The target is a bacterial aminoglycoside phosphotransferase, or a portion of one: MNLGEPMAKGNTAEIYLYDNKIVKLFKEYLPGTESMNEAKKQKYAYSCGLPVPNVFEVTKIHDRQAIIMEYVKGVS

The starting binder is a nanobody, numbered sequentially along its chain: QVQLQESGGGLVQAGGSLRLSCAASGNPVSFLTLGWYRQAPGKEREFVAAIDIDGNTKYADSVKGRFTISRDNAKNTVYLQMNSLKPEDTAVYYCASILSDYWGQGTQVTVSS

Co-folded model of the target and the binder:
């Protein structure tokens, strides 16, 4: 899975646009449960009607934790 | 790494039933968009069924009403229940994580007339 160049970088993750979806790729130093914990909170917020991206998958890409989520135009 | 392994294929008479299993390791199935694809000899691989992380299912028109995809989070496994099998269902069946592109090795299903 070739993600290309990130559209954003932060201290804990890099953000990629891939196949019209957002891939959040977590830094290796984070605990192994970080992506699942974040995704659970985001799924809950989404189910309550908050304007956050829907989560489609929580997986690993090149041994790094990743969240694949909805691309919402104009949201980082 | 996410790994997927199919099982449950075999030879069955037309009108019969089989249940395929896709055991996952390296990731909970409850967090994957998982699907089944099949490939018959000389044909392209085609979509069969999928289940998303919300539990919503989708089926190819050719299998609707006959096949059911389901998930058992405790066993970290996704199933394909195949009923009313036809010779046209003969193929190698693959389990895949659709969005992250992990694939199993496949399991052969052969439906005799």

The site centres on a target strand running from Phe56 to Ile61. Around it lie a helix bearing Met36, Ala39, Lys40 and Lys43, the loop residue Val55, and the strand residues Lys21 and Ile68. The binder's CDR1 makes hydrogen bonds to the central strand, CDR2 reaches target Lys43, and CDR3 meets target Glu57, Thr59 and Lys60.

All structures and changes in binding here come from computation rather than measurement. Each mutant is built from and compared with the working design, the best sequence up to that point.

## A ring at position 53

Binder Ile53, in CDR2, rests against target Lys43, Val55 and Phe56. What happens when p.Ile53Tyr puts an aromatic ring there?

The edit is predicted to weaken binding greatly, and the starting sequence remains the working design. The mutant cannot be placed reliably on the target, so its contacts are unknown. A long, rigid ring may not suit the space that a compact isoleucine fills.

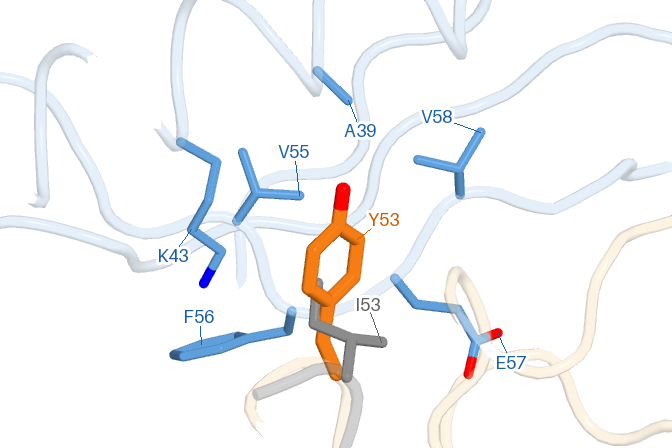
The p.Ile53Tyr edit near target Lys43, Val55 and Phe56, with the old side chain in gray, the new one in orange and target residues in blue. These views use one predicted model apiece and draw its polar contacts as dashes; the discussion ignores those that don't recur across predictions.

## A hydroxyl at position 53

Threonine shares isoleucine's branch at the beta carbon but is smaller and polar. How does p.Ile53Thr fare against the same Lys43, Val55 and Phe56 patch?

This too is a much poorer predicted binder, again without a dependable placement. Branching alone seems insufficient, and the patch probably needs isoleucine's nonpolar surface as well.

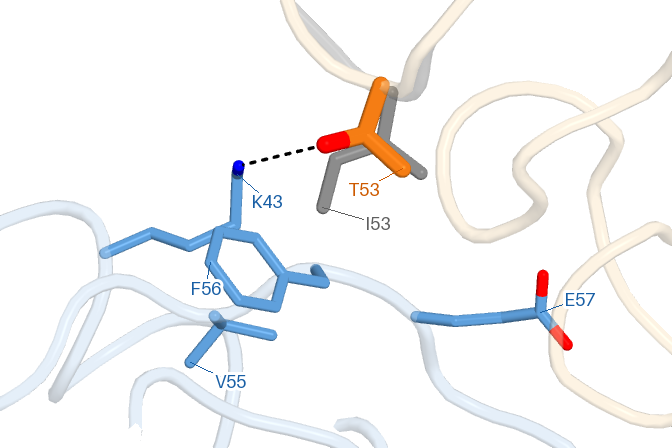
The p.Ile53Thr edit beside target Lys43, Val55, Phe56 and Glu57.

## Valine in CDR1

Binder Thr33 hydrogen-bonds to the backbone of target Phe56, while its own backbone bonds to target Glu57. What follows when p.Thr33Val exchanges its hydroxyl for a methyl group?

Predicted binding strengthens, and this mutant becomes the working design. The bond to Phe56 disappears and the bond to Glu57 stays. The contacts do not explain the gain, though valine may be cheaper to shield from water or may steady the local backbone.

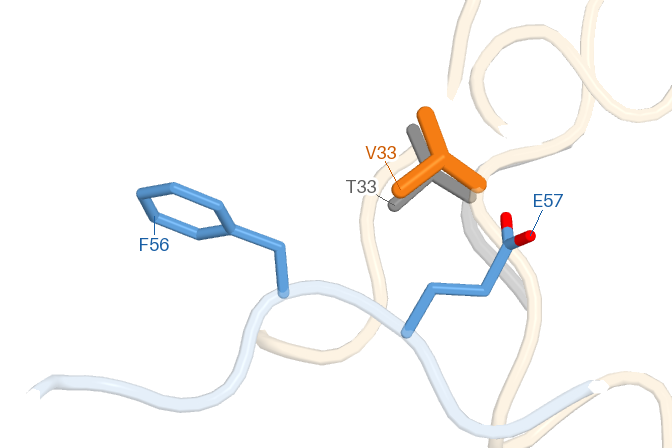
The p.Thr33Val edit next to target Phe56 and Glu57.

## A hydroxyl on the ring at 31

Binder Phe31, in CDR1, lies against target Met36, Lys40 and Val58 and pairs its backbone with that of Val58. What does p.Phe31Tyr do by adding one hydroxyl?

It is predicted to weaken binding, so Phe31 stays. Tyr31 keeps Met36, Val58 and the backbone pairing but loses Lys40. The hydroxyl, finding no steady partner, may nudge the ring away from the lysine.

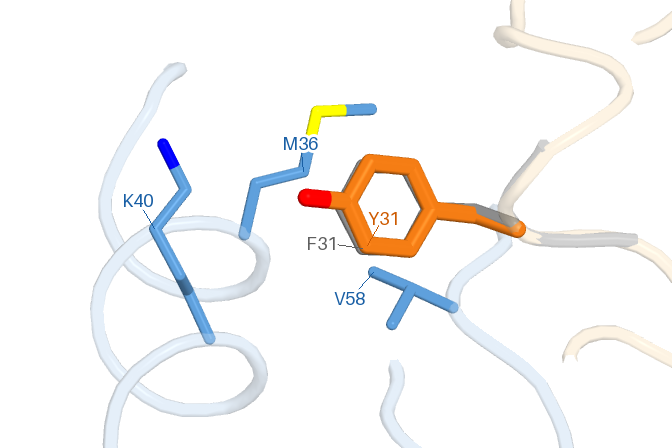
The p.Phe31Tyr edit among target Met36, Lys40 and Val58.

## Glycine in CDR3

Binder Asp101 has no lasting contact with the target, although both its neighbours do. Does it matter if p.Asp101Gly removes its charge and frees its backbone?

Predicted binding is essentially unchanged, and the working design keeps Asp101. Glycine makes no lasting contact either, so this side chain appears to contribute little to the interface.

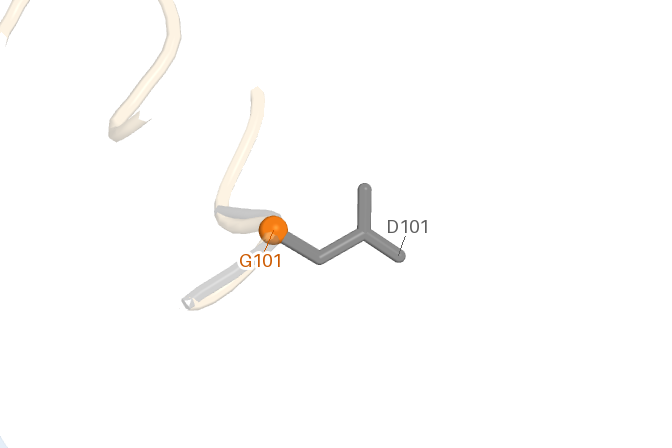
The p.Asp101Gly edit, with no target residue near enough to be drawn.

## Methionine at position 102

Binder Tyr102, in CDR3, hydrogen-bonds to the backbone of target Lys60. What comes of p.Tyr102Met, which substitutes a flexible, nonpolar chain?

The mutant is a poorer predicted binder and is set aside. Met102 finds no steady partner. Binder Gly26 also loses its bond to Lys60, and binder Ser100 loses its backbone bond to Glu57 and its bond to Thr59. The tyrosine thus seems to brace a wider hydrogen-bond network.

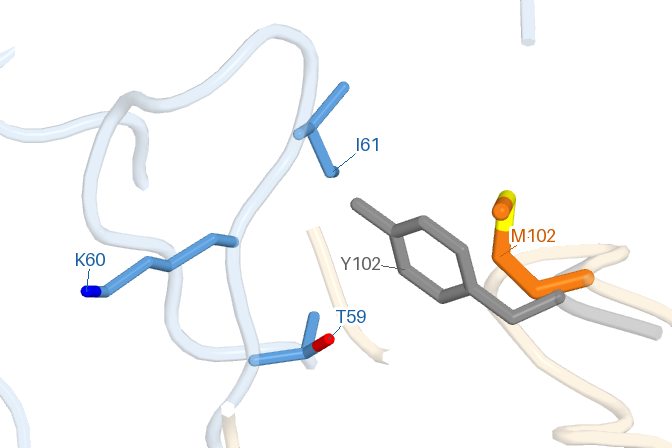
The p.Tyr102Met edit near target Thr59, Lys60 and Ile61.

## An isomer at position 99

Binder Leu99, in CDR3, nestles among target Lys21, Phe56, Glu57 and Ile68. How does the site respond to p.Leu99Ile, the same atoms differently arranged?

Binding is predicted to weaken, and Leu99 is retained. Ile99 touches Lys21, Glu57 and Ile68 but no longer Phe56. Leucine branches farther from the backbone, which probably lets it reach that ring.

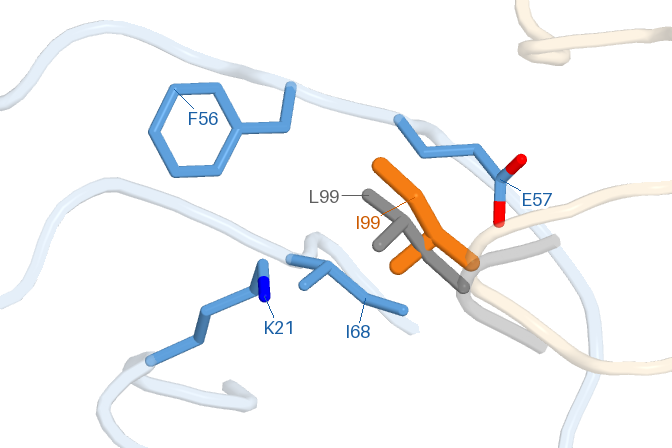
The p.Leu99Ile edit among target Lys21, Phe56, Glu57 and Ile68.

## Serine in CDR2

Binder Asp54 forms a salt bridge with target Lys43. What is the effect of p.Asp54Ser, which keeps the position polar but makes it neutral?

The result is a poorer predicted binder, so Asp54 stays. Ser54 makes no persistent contact with the target. Losing the charge pair is the likely cost, since serine is both shorter and uncharged.

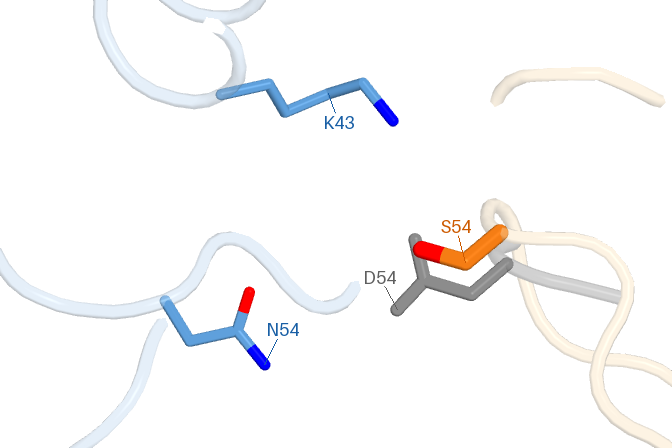
The p.Asp54Ser edit near target Lys43 and Asn54.

## An amide at position 31

Return to binder Phe31, whose ring meets target Met36, Lys40 and Val58. What if p.Phe31Asn puts a small amide in its place?

Predicted binding falls sharply, and the edit is dropped. No trustworthy arrangement of the complex emerges. Asparagine presumably covers too little of this largely nonpolar patch and brings polar atoms that prefer water.

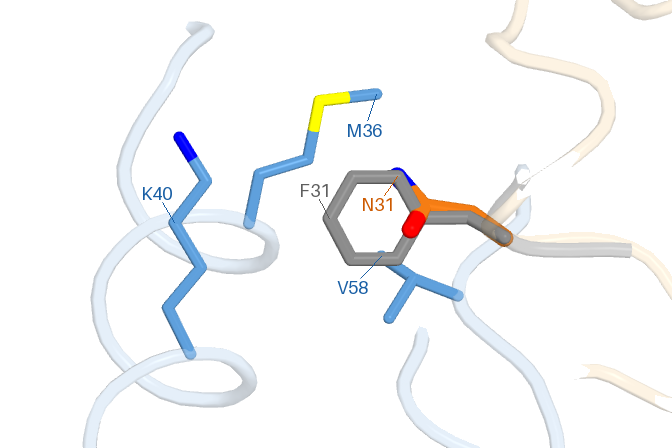
The p.Phe31Asn edit, overlaid on the earlier design's pose, with target Met36, Lys40 and Val58.

## Valine at position 32

In the working design, binder Leu32 of CDR1 leans on target Glu57 and Thr59. What does p.Leu32Val do by shortening it while keeping it nonpolar?

It is predicted to weaken binding severely, so Leu32 remains. The mutant's position on the target is uncertain. Valine may fall short of the strand, or its branch near the backbone may distort CDR1 between two residues that hydrogen-bond to the target.

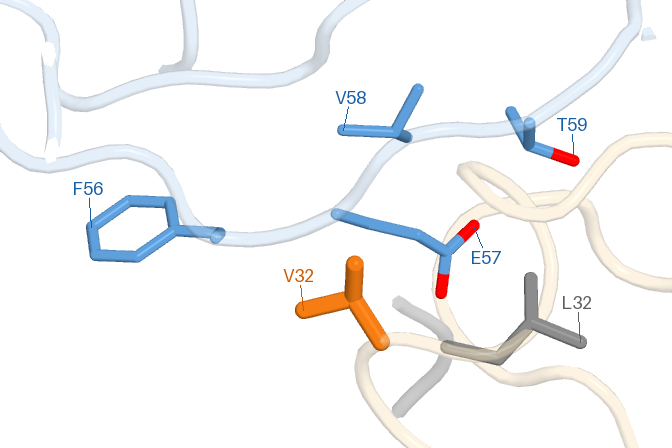
The p.Leu32Val edit, superimposed on the earlier design's pose, along target Phe56, Glu57, Val58 and Thr59.

## An indole at position 31

Binder Phe31 still occupies the patch formed by target Met36, Lys40 and Val58. How does p.Phe31Trp, with its fused double ring, compare?

This mutant is a better predicted binder and becomes the working design, now carrying Val33 and Trp31. Trp31 keeps all of phenylalanine's contacts, including the backbone pairing, and adds target Ala39. Binder Ser100 loses its backbone bond to Glu57, but broader coverage of the helix apparently outweighs that.

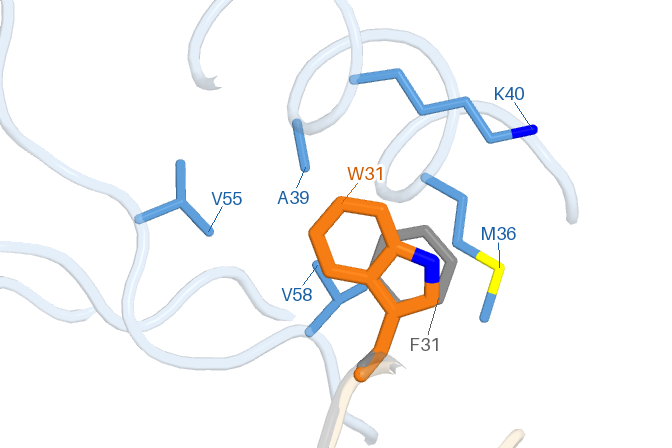
The p.Phe31Trp edit among target Met36, Ala39, Lys40, Val55 and Val58.

## Leucine at position 31

Binder Trp31 now spans target Met36, Ala39, Lys40 and Val58. Where does p.Trp31Leu, hydrophobic but not aromatic, leave the design?

Far behind in predicted binding, so Trp31 is kept. Leu31 holds Met36, Val58 and the backbone pairing but misses Ala39 and Lys40, and binder Pro28 loses touch with Met36. The patch seems to need a broad side chain as well as a nonpolar one.

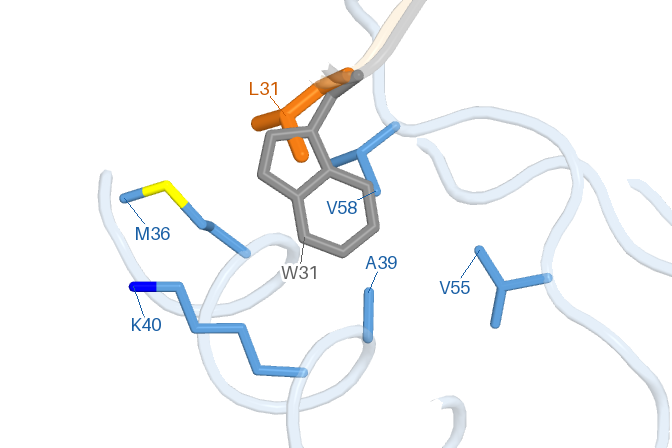
The p.Trp31Leu edit with target Met36, Ala39, Lys40, Val55 and Val58.

## Alanine at position 99

Binder Leu99 sits between target Lys21, Phe56, Glu57 and Ile68. What happens when p.Leu99Ala trims it to a methyl group?

The edit is predicted to weaken binding greatly and is not carried forward. The complex has no reliable modelled arrangement. Alanine probably leaves empty the space that leucine fills, a larger version of the shortfall seen with isoleucine.

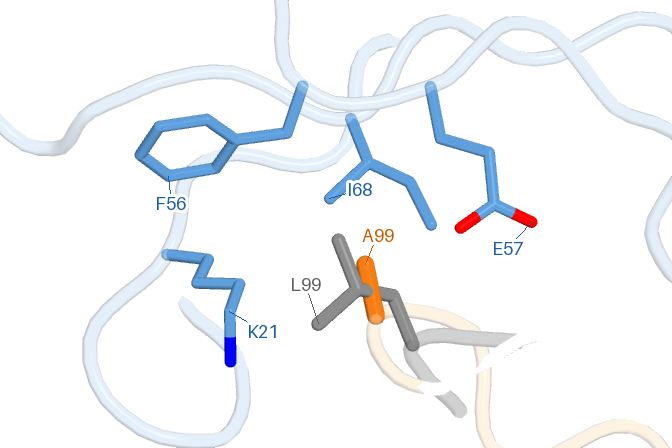
The p.Leu99Ala edit facing target Lys21, Phe56, Glu57 and Ile68.

## An acid at position 100

Binder Ser100, in CDR3, hydrogen-bonds to target Glu57 and Thr59 and sits close against Thr59. How does p.Ser100Glu, longer and negatively charged, fare here?

It makes a far poorer predicted binder, with no convincing placement, and Ser100 stays. Glutamate cannot ordinarily donate a hydrogen bond as serine's hydroxyl does, and it probably both crowds the strand and repels Glu57.

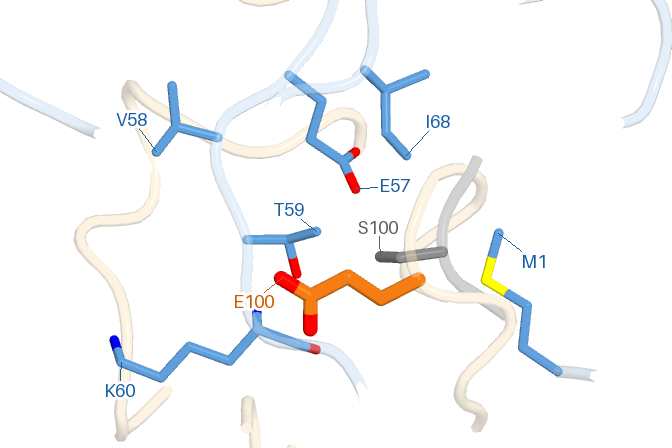
The p.Ser100Glu edit, laid over the earlier design's pose, near target Glu57, Thr59 and Lys60.

## Methionine at position 53

Binder Ile53 still touches target Lys43, Val55 and Phe56. What does p.Ile53Met bring, with similar volume in an unbranched, nonpolar chain?

Predicted binding drops steeply, and Ile53 is retained. Yet Met53 keeps those contacts and adds target Glu57, while binder Ser97 gains a hydrogen bond to Glu57. The contacts do not account for the loss, although a flexible chain may fit less snugly or cost more to immobilize.

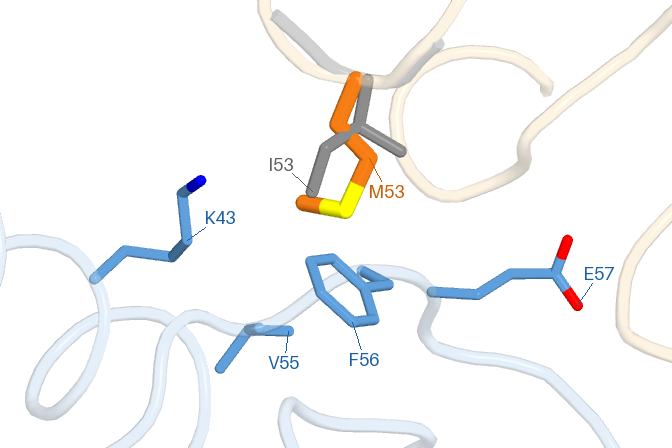
The p.Ile53Met edit beside target Lys43, Val55, Phe56 and Glu57.

## Serine at position 31

Binder Trp31 covers target Met36, Ala39, Lys40 and Val58 while pairing with the Val58 backbone. What remains when p.Trp31Ser reduces it to a small polar side chain?

A much poorer predicted binder, which does not replace the working design. Ser31 preserves the backbone pairing and touches Met36 and Val58, but Ala39 and Lys40 are lost. As with leucine, the pairing seems unable to make up for the missing ring.

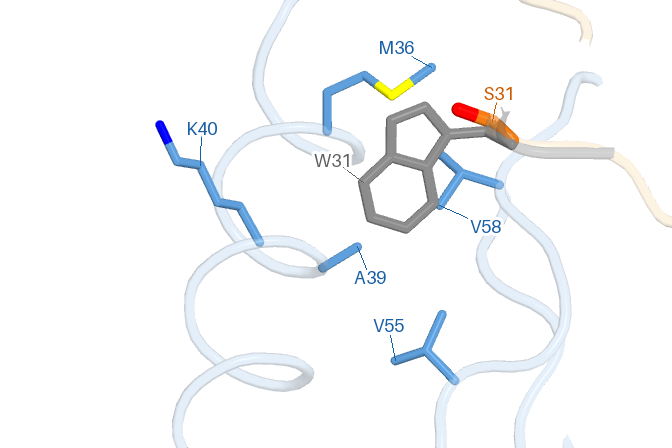
The p.Trp31Ser edit with target Met36, Ala39, Lys40, Val55 and Val58.

## Arginine at position 53

Binder Ile53 contacts target Lys43, Val55 and Phe56, with the acidic Glu57 nearby. What is the effect of a long, positive side chain, introduced by p.Ile53Arg?

Binding is predicted to be far weaker, and the edit is discarded. The mutant's placement is unresolved. Repulsion from Lys43 may contribute, but the neutral replacements also fare badly, which points to a need for isoleucine's particular shape and nonpolar character.

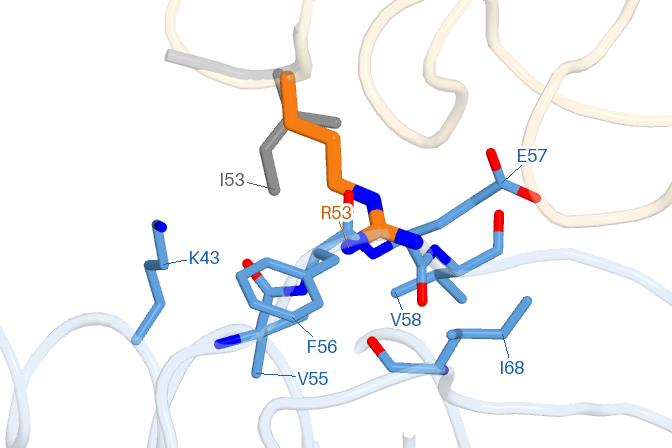
The p.Ile53Arg edit, overlaid on the earlier design's pose, near target Lys43, Val55, Phe56 and Glu57.

## Lysine at position 99

Binder Leu99 touches the charged target residues Lys21 and Glu57 as well as the nonpolar Phe56 and Ile68. What does p.Leu99Lys do in such mixed surroundings?

It is predicted to weaken binding greatly, leaving the working design as it is. No dependable complex is modelled. Lysine probably lacks leucine's fit and brings a charge close to Lys21 and nonpolar surface, whatever Glu57 might offer.

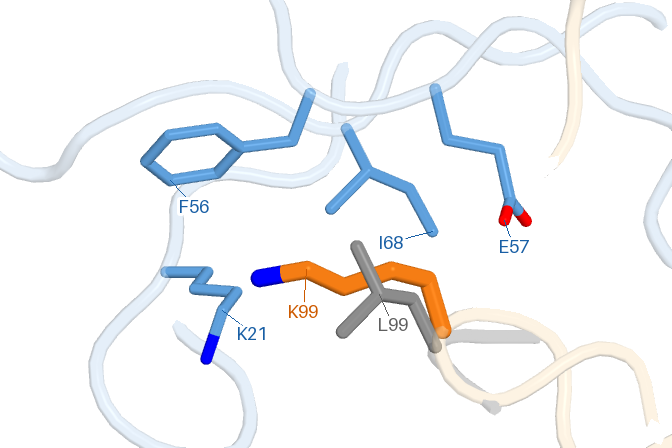
The p.Leu99Lys edit, superimposed on the earlier design's pose, among target Lys21, Phe56, Glu57 and Ile68.

## The final design

The best design overall carries p.Phe31Trp/p.Thr33Val: QVQLQESGGGLVQAGGSLRLSCAASGNPVSWLVLGWYRQAPGKEREFVAAIDIDGNTKYADSVKGRFTISRDNAKNTVYLQMNSLKPEDTAVYYCASILSDYWGQGTQVTVSS

It is a far better predicted binder than the starting nanobody, though confidence in its modelled interface is only moderate.

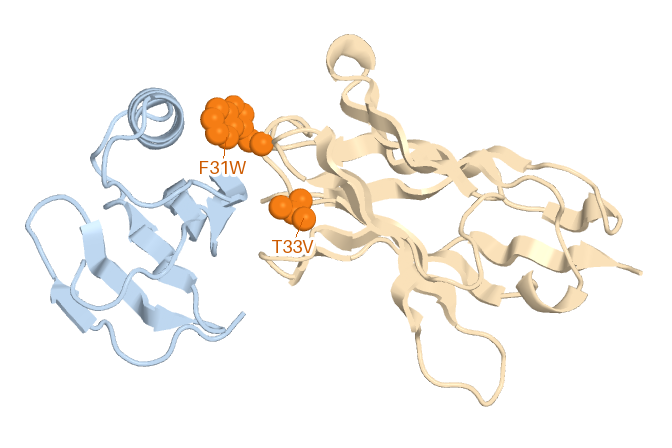
The whole final complex, with the target in pale blue, the binder in pale orange, and binder Trp31 and Val33 as orange spheres.

## What this target asks of a binder

The predictions favor a broad aromatic side chain at binder position 31, with tryptophan the best of those tried, covering target Met36, Ala39, Lys40 and Val58. They also favor closely fitted aliphatic residues: Leu32 against target Glu57 and Thr59, Ile53 against Lys43, Val55 and Phe56, and Leu99 among Lys21, Phe56, Glu57 and Ile68. Valine is preferred to threonine at binder position 33.

The favored polar residues have specific partners. Binder Asp54 pairs with target Lys43, the small Ser100 bonds to Glu57 and Thr59, and Tyr102 bonds to the Lys60 backbone. CDR1's hydrogen bonds along the target strand accompany these contacts, while binder position 101 tolerates glycine without gain.

The predictions argue against smaller side chains or a tyrosine at binder position 31, positive charge at 53 or 99, and glutamate at 100. Even conservative nonpolar swaps at 32, 53 and 99 weaken predicted binding, so shape appears to matter there as well as hydrophobicity.